# Fitting a helical minibinder to an RloB-like protein

The chosen site on this RloB-like protein from Campylobacterota posed a problem of mixed chemistry. Aromatic, aliphatic and proline side chains lay close to acidic and basic ones, so a binder had to cover nonpolar surface while accommodating nearby charges. All structures and effects described here came from computation, and none from experiment.

Target sequence: MGTDDLFSKRKATKVTQLQRAKESREPYDKVLIVCEGEKTEPHYLMALRDHLKLSQANIKIDPNSDSSPTSVVKYAKELIKESPKDPYNHVFCVIDRDRHADFDTAIAQINGYRNKDTKLHSIVSNPCFEFWILLHFDYTTKLFGTSGDSPCMDLIKNNLKVFVEDYEKGDKAIMPPIIKSGLERAVANAKRANESAKRNGIDNPTTQMDELVDYLKGLKDEK

Starting binder, 65 residues: SREARRRRLRQTLQSHIEYVKAFEELKQEREDSSEGDPELDRAVAKSLRFARRYLAEALAAVLAA

A model of the two together, with the target as the first chain:
């Protein structure tokens, strides 16, 4: 039981603003997710947040217009600095492995990051985020990139297009039904694919998006 | 093997069925809502037409196998 009634006039402006910010958040972690690009990943992540019924006040999704892995990490670090009095508990950099020259540098920057309040994480999809999308429909351990296209383009053209013709054009419209119909299948398929890759000493295809989903699903169970 | 191919085709069909069903349910929920977004509604209708076409193709593939 609060004692706010006694201080309503002079302290109310400042206390009410702080209490409204705190009270607008649910009693679980404050999380930032930074992703490559401005369409596919953020539209998916926003639909996922809505599907899991998580608050926008707790779970921030912030696209980065530059698609390079190190630009995602740099932007995430800038956003951490912008909230020093209300720090994020966890920040996730959602990045693709797909032949980026700076991928290893980005991973090293994440692994070397130190902050007493905030943990910085990578969430990697190999070859790309679209492998995670495909797993909502279909399971495969195919090595992508043997068709002359980049690994990600091979996946999109030859595997994902079977399920969604207008993937990039309708990505906002299609993400909710993809998640509603296939999220649990995608998590199971990701764990299968990752276990297969580990057994075979390879990392293509893999995705850590199942770990992010499991974390997000667990947020509401902590009460 | 031929049986493995038939199994994969049926699994693909099942994914299409579940996707179209989820799409139709979400479309109905939007229609029951008072929130209007004509651009999104057009995109939903277009994408659902594609999803139904692919479902029909997946069904035809199963029946041909």
């Amino acid at each position: 039981m609060g004692t706010d009634d006694l201080f309503s006039k002079r302290k109310a402006t400042k206390v009410t603003q702080l209490q409204r910010a705190k009270e607008s958040r649910e009693p679980y972690d404050k999380v930032l997710i930074v992703c490559e690009g401005e369409k596919t990943e953020p539209h998916y992540l926003m639909a996922l947040r809505d599907h899991l019924k998580l608050s926008q006040a707790n779970i921030k999704i912030d696209p980065n217009s530059d698609s390079s892995p190190t630009s995602v990490v740099k932007y995430a670090k800038e956003l951490i600095k912008e909230s020093p009095k209300d720090p994020y508990n966890h920040v996730f950099c959602v990045i693709d492995r797909d032949r980026h020259a700076d991928f290893d540098t980005a991973i090293a920057q994440i692994n070397g990051y130190r902050n007493k309040d905030t943990k910085l994480h990578s969430i990697v999809s190999n070859p790309c985020f679209e492998f995670w999308i495909l797993l909502h429909f279909d399971y495969t351990t195919k090595l992508f990139g043997t068709s002359g296209d980049s690994p990600c383009m091979d996946l999109i053209k030859n595997n994902l297009k079977v399920f969604v013709e207008d993937y990039e054009k309708g990505d906002k419209a299609i993400m909710p039904p993809i998640i509603k119909s296939g999220l649990e299948r995608a998590v199971a398929n990701a764990k299968r694919a990752n276990e297969s890759a580990k057994r075979n000493g390879i990392d293509n295809p893999t995705t850590q998006m199942d770990e992010l989903v499991d974390y997000l699903k667990g947020l509401k169970d902590e009460k | 093997s031929r049986e493995a191919r038939r199994r994969r085709l049926r699994q693909t069909l099942q994914s299409h069925i579940e996707y179209v069903k989820a799409f139709e349910e979400l479309k109905q929920e939007r229609e029951d809502s008072s929130e209007g977004d004509p651009e999104l509604d057009r995109a939903v209708a277009k994408s659902l037409r594609f999803a139904r076409r692919y479902l029909a193709e997946a069904l035809a593939a199963v029946l041909a196998a």

The binder's first helix ran from the target's F137 and F163 toward P177 and K180, while its second helix met A173, E165 and D166. Each design was built from, and compared with, the best one so far, called the reference.

## Contacts near F163 and A173

The outcome of T12I, in the first helix, was a predicted gain in binding. Both threonine and isoleucine packed against the target's F163. Isoleucine keeps threonine's branched shape but trades its hydroxyl for hydrocarbon, which probably suited the aromatic ring better. This design became the reference.

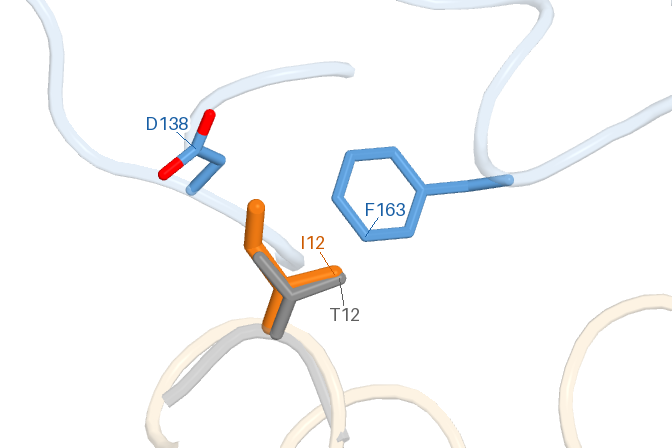
T12I beside the target's D138 and F163, with the old side chain in gray, the new one in orange and target residues in blue. These views use one predicted model apiece and draw its polar contacts as dashes; a bond that most other predictions lack is treated as absent in the text.

With A43G installed in the second helix, the design was predicted to be an equivalent binder. Alanine had only grazed the target's A173, and glycine grazed A173 and D171. Binder F23 gained contact with A173, while A22, E25 and L26 each lost some packing. The methyl group seemed dispensable, but the reference was retained.

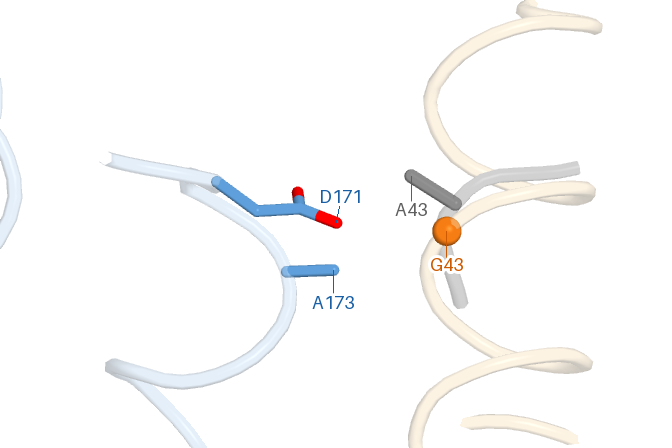
A43G with the target's D171 and A173.

## The face of the first helix

Together, R8Q, H16Y and F23L made the modelled binder stick less tightly. At position 8, a salt bridge to the target's D138 gave way to a hydrogen bond with the Y139 backbone. Y16 lay against the target's F137, whereas histidine had met F163, and L23 kept P177 but lost I174. Binder A22 and E25 also lost packing against K180. New contacts from I12 and Y54 evidently did not compensate, although no single replacement could be blamed.

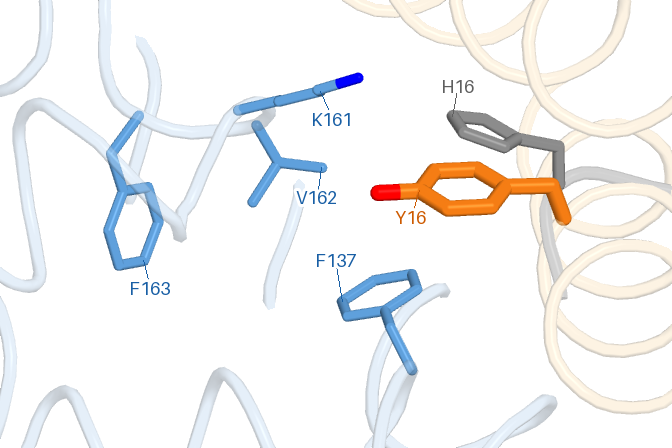
H16Y with the target's F137, K161, V162 and F163.

For predicted engagement of the target, the combination of Y19L, L26I and E29R was a large loss. No reliable bound arrangement emerged. In the reference, Y19 had rested on the target's F137, P177 and I178, L26 had covered P176, P177 and K180, and E29 had just reached K180. Altering both packing residues while bringing a positive charge near that lysine may have been too much at once.

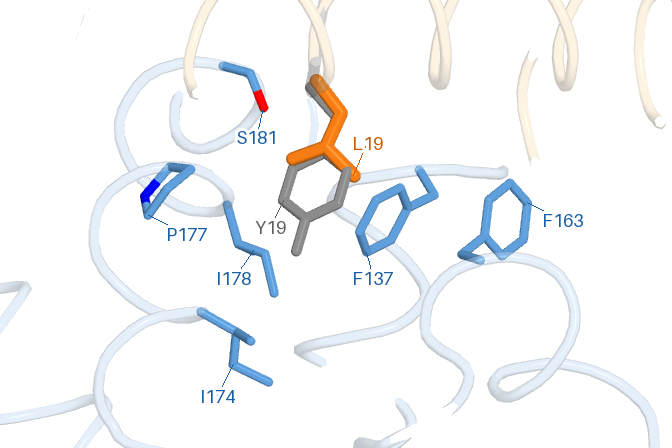
Y19L with the target's F137, F163, I174, P177, I178 and S181.

L26Y alone produced a computed gain in binding. Tyrosine kept leucine's contacts with the target's P176 and P177 but no longer packed against K180, which now formed a salt bridge with binder E29. Aromatic faces pair well with proline rings, so both that fit and the new ion pair may have contributed. This design, carrying T12I and L26Y, became the reference.

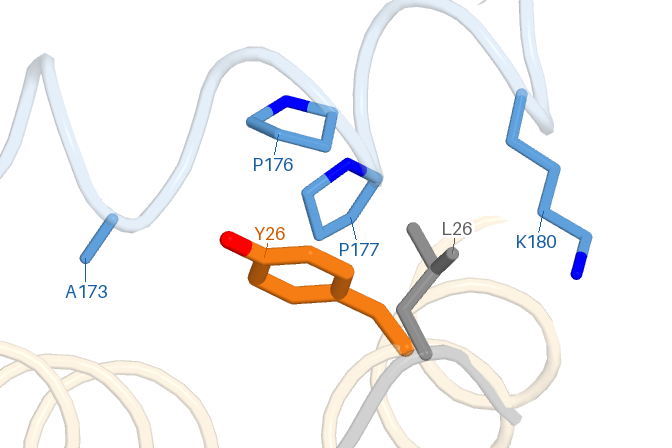
L26Y with the target's A173, P176, P177 and K180.

## Around I174 and F137

With S47T in the second helix, the design was predicted to be an inferior binder. Serine had lightly brushed the target's G170, A173 and I174, whereas threonine pressed against I174. The added contact did not explain the loss, though the extra methyl group may have crowded a narrow space or sat less comfortably in the helix.

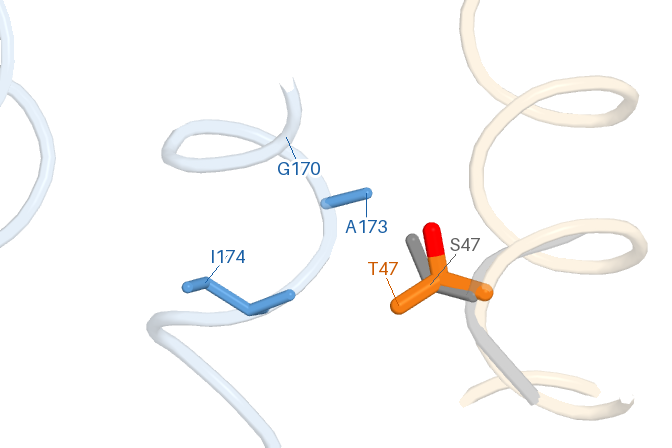
S47T with the target's G170, A173 and I174.

S15Q left the modelled binder sticking much as before. Serine had packed against the target's F137 and hydrogen-bonded to its backbone. The longer glutamine gave up that bond, but touched both F137 and F163 and hydrogen-bonded to R185. Meanwhile, binder F50 and Y54 lost some packing along the target's F163 to E165 stretch. Gains and losses apparently cancelled, and serine stayed.

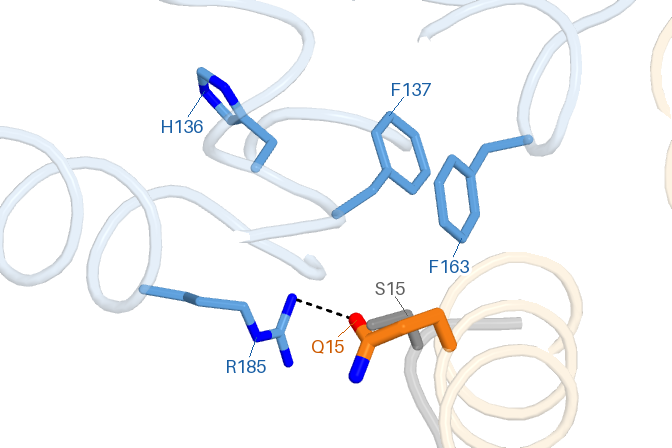
S15Q with the target's H136, F137, F163 and R185.

F23M made no real difference to predicted engagement. Phenylalanine had touched the target's I174 and P177, while methionine met only P177, and binder E25 lost its packing against K180. A flexible nonpolar chain thus seemed an adequate substitute for the ring, although it offered no reason to change the reference.

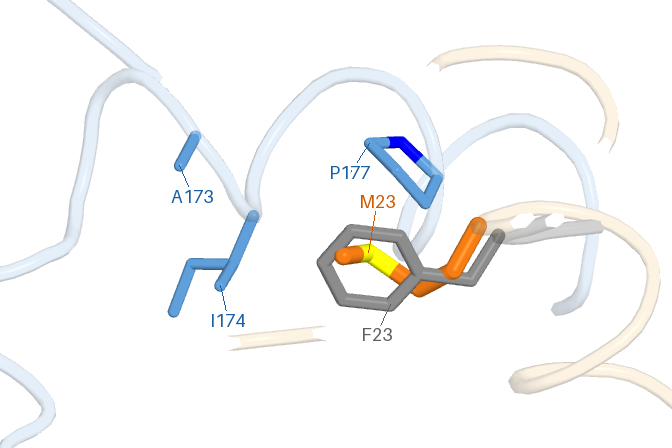
F23M with the target's A173, I174 and P177.

## The nonpolar patch and its polar rim

The joint outcome of R8N, E18Q and Y19L was a predicted loss of binding. N8 scarcely reached the target's D138, and Q18 made a neutral hydrogen bond to R185, so the salt bridges at both positions disappeared. L19 retained tyrosine's partners, F137, P177 and I178, showing that leucine could occupy this patch in the model. Binder R53 gained a salt bridge to E165, but A22 and E25 lost packing. The forfeited charge pairs were a plausible cause, though inseparable from the smaller side chain at 19.

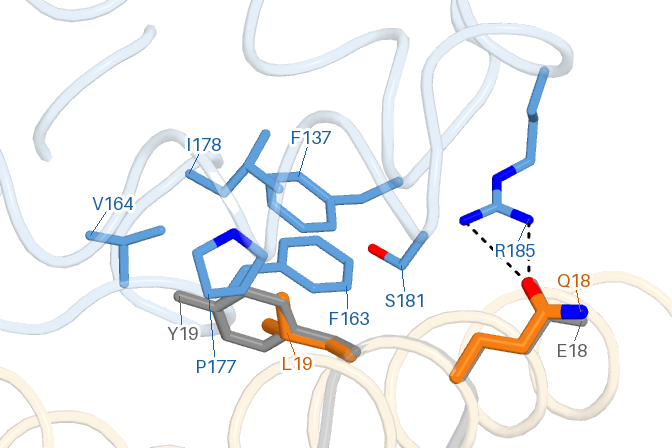
Y19L and E18Q with the target's F137, F163, V164, P177, I178, S181 and R185.

Carrying Y54Q in its second helix, the design was expected to bind about as well as the reference. Tyrosine had lain along the target's V162 to E165 and hydrogen-bonded to E165. Glutamine instead bonded to the V162 backbone, while binder F50 gained contact with V164. Those seemingly extensive tyrosine contacts were therefore replaceable, but the replacement was not kept.

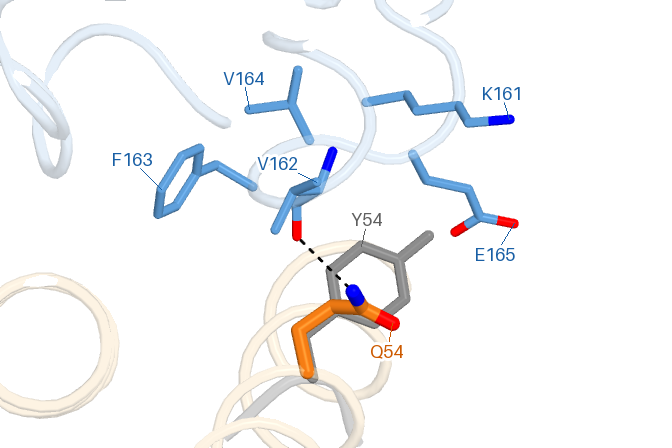
Y54Q with the target's K161, V162, F163, V164 and E165.

A22Y made the binder stick less tightly in the prediction. Alanine had nestled against the target's P177, K180 and S181. Tyrosine kept the latter two but lost P177, and binder E25 no longer packed against K180. The ring was probably too bulky for a spot where the two helices approached closely.

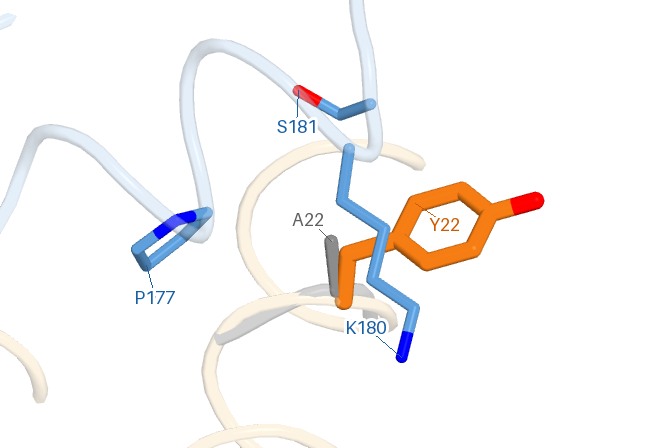
A22Y with the target's P177, K180 and S181.

## Charges at the periphery

For computed engagement of the target, K46R brought no appreciable change. Neither lysine nor arginine at this second-helix position held a persistent contact with the target. Exchanging one positive side chain for another apparently mattered little there, and lysine remained.

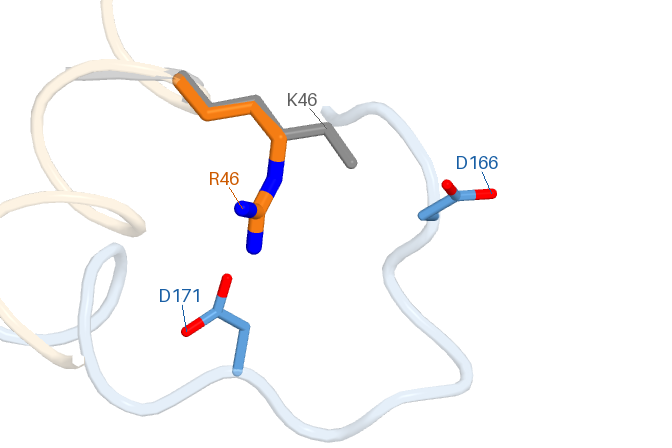
K46R with the target's D166 and D171.

The outcome of D37K, in the loop between the binder's helices, was a large predicted loss of binding. The variant gave no trustworthy model of the complex. Aspartate had only just touched the target's K172, so direct contact hardly accounted for an effect of this size. Reversing the charge may have repelled K172, or disturbed the loop that positioned the second helix.

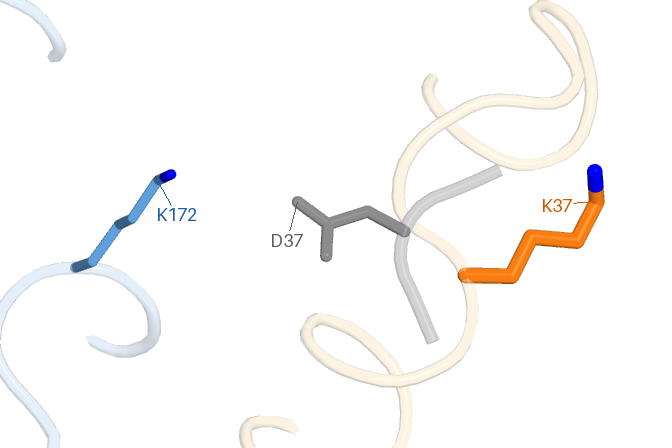
D37K laid onto the reference's pose, with the target's K172.

With H16N, E25P and Y54F installed, the design was predicted to be a far inferior binder. N16 barely reached the target's F163, on which histidine had rested. P25 lost glutamate's packing and salt bridge with K180, and binder E29 lost its bridge too. F54 kept V162 and F163 but lost V164 and E165. Proline, which lacks the backbone NH needed for helical hydrogen bonding, was the likeliest culprit, although it was never tested alone.

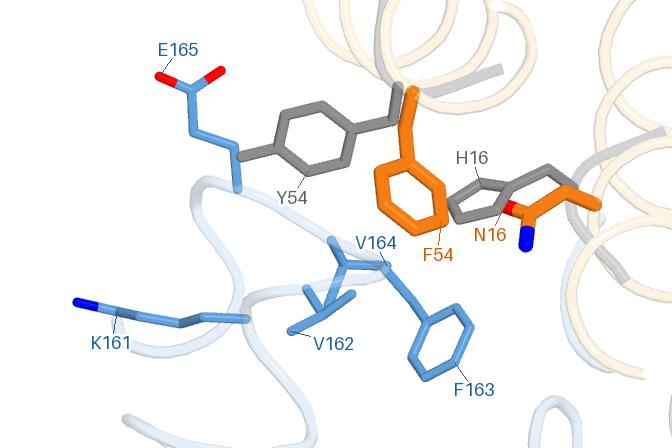
Y54F and H16N with the target's K161, V162, F163, V164 and E165.

## The F137 patch and the E165 loop

In combination, S15R, E31M and F50I made the modelled binder stick more tightly. R15 preserved serine's hydrogen bond to the target's F137 backbone and packed against F137, F163 and R185, despite sharing a positive charge with R185. Position 31 had no lasting target contact before or after, and I50 met D166 where phenylalanine had met E165. Binder I12 gained V162 and Y19 gained V164, while Y54 lost its hydrogen bond and some packing. Arginine's long chain may have helped cover the aromatic patch, but the credit belonged to the set. All three replacements entered the reference.

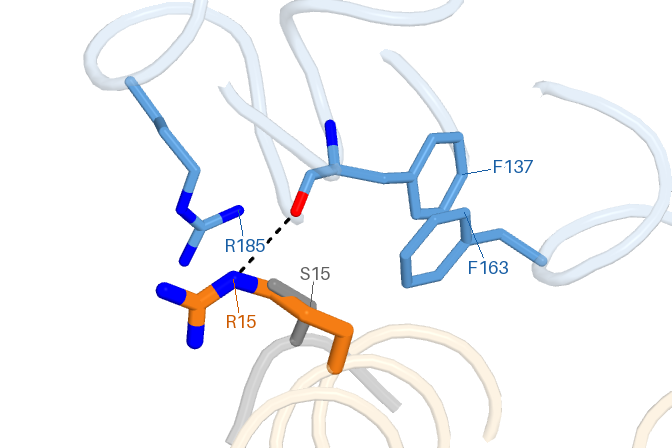
S15R with the target's F137, F163 and R185.

The effect of Y19Q on predicted engagement was a large loss. Tyrosine had spanned the target's F137, V164, P177 and I178, and with glutamine no dependable bound structure was obtained. A polar amide was presumably a poor match for this cluster, which the nonpolar leucine had been able to occupy in one earlier design. Tyrosine stayed.

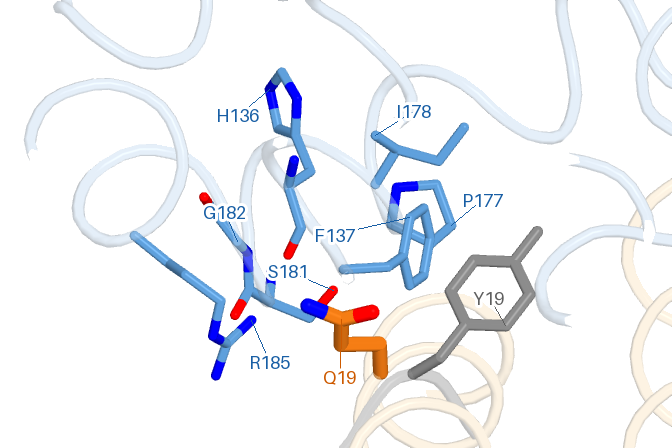
Y19Q laid onto the reference's pose, with the target's H136, F137, P177, I178, S181, G182 and R185.

The outcome of E35M, A43Q and Y54F together was no real change in predicted binding. Loop position 35 remained without a stable target contact, and Q43, like alanine, only skimmed the target's A173. F54 kept E165 and added F163, while binder R53 gained a salt bridge to E165 and Y19 lost V164. The tyrosine hydroxyl at 54 appeared unnecessary, and the reference stood.

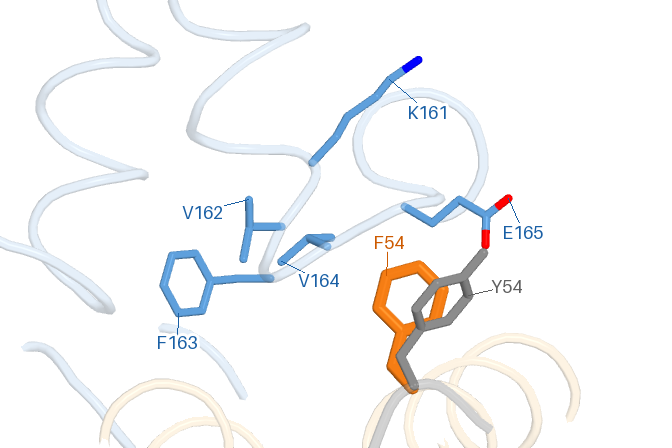
Y54F with the target's K161, V162, F163, V164 and E165.

## What the site asked of a binder

The best design carried T12I, S15R, L26Y, E31M and F50I. Its interface was modelled with confidence, and it was predicted to bind far better than the starting design.

Final binder: SREARRRRLRQILQRHIEYVKAFEEYKQERMDSSEGDPELDRAVAKSLRIARRYLAEALAAVLAA

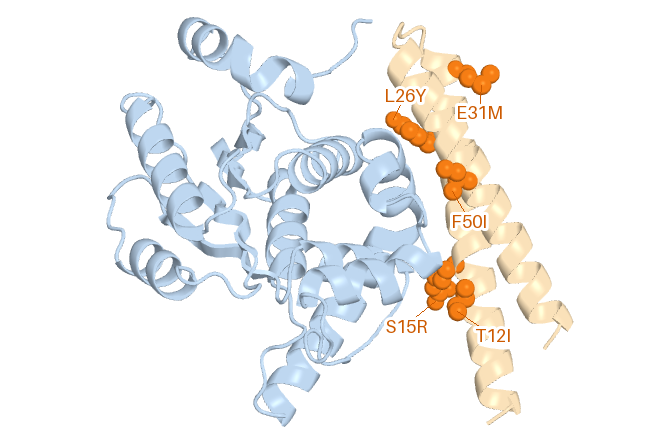
The final complex, with the target in pale blue, the binder in pale orange and side chains that differ from the start as orange spheres.

The predictions favored a largely nonpolar face on the first helix: isoleucine at 12 against the target's F163, a large hydrophobic side chain at 19 across F137, V164, P177 and I178, and tyrosine at 26 on P176 and P177. Position 23 accepted phenylalanine or methionine, while small residues were preferred at 22 and 47. R15 and I50 were supported only as part of a group.

Around that core, the favored design paired binder R8 with the target's D138, E18 with R185, and E25 and E29 with K180, though none of these pairs was tested alone. Positions 43, 46 and 54 tolerated the alternatives tried. The predictions argued against glutamine at 19, added bulk at 22 or 47, lysine at 37 beside the target's K172 and, less certainly, proline within the first helix.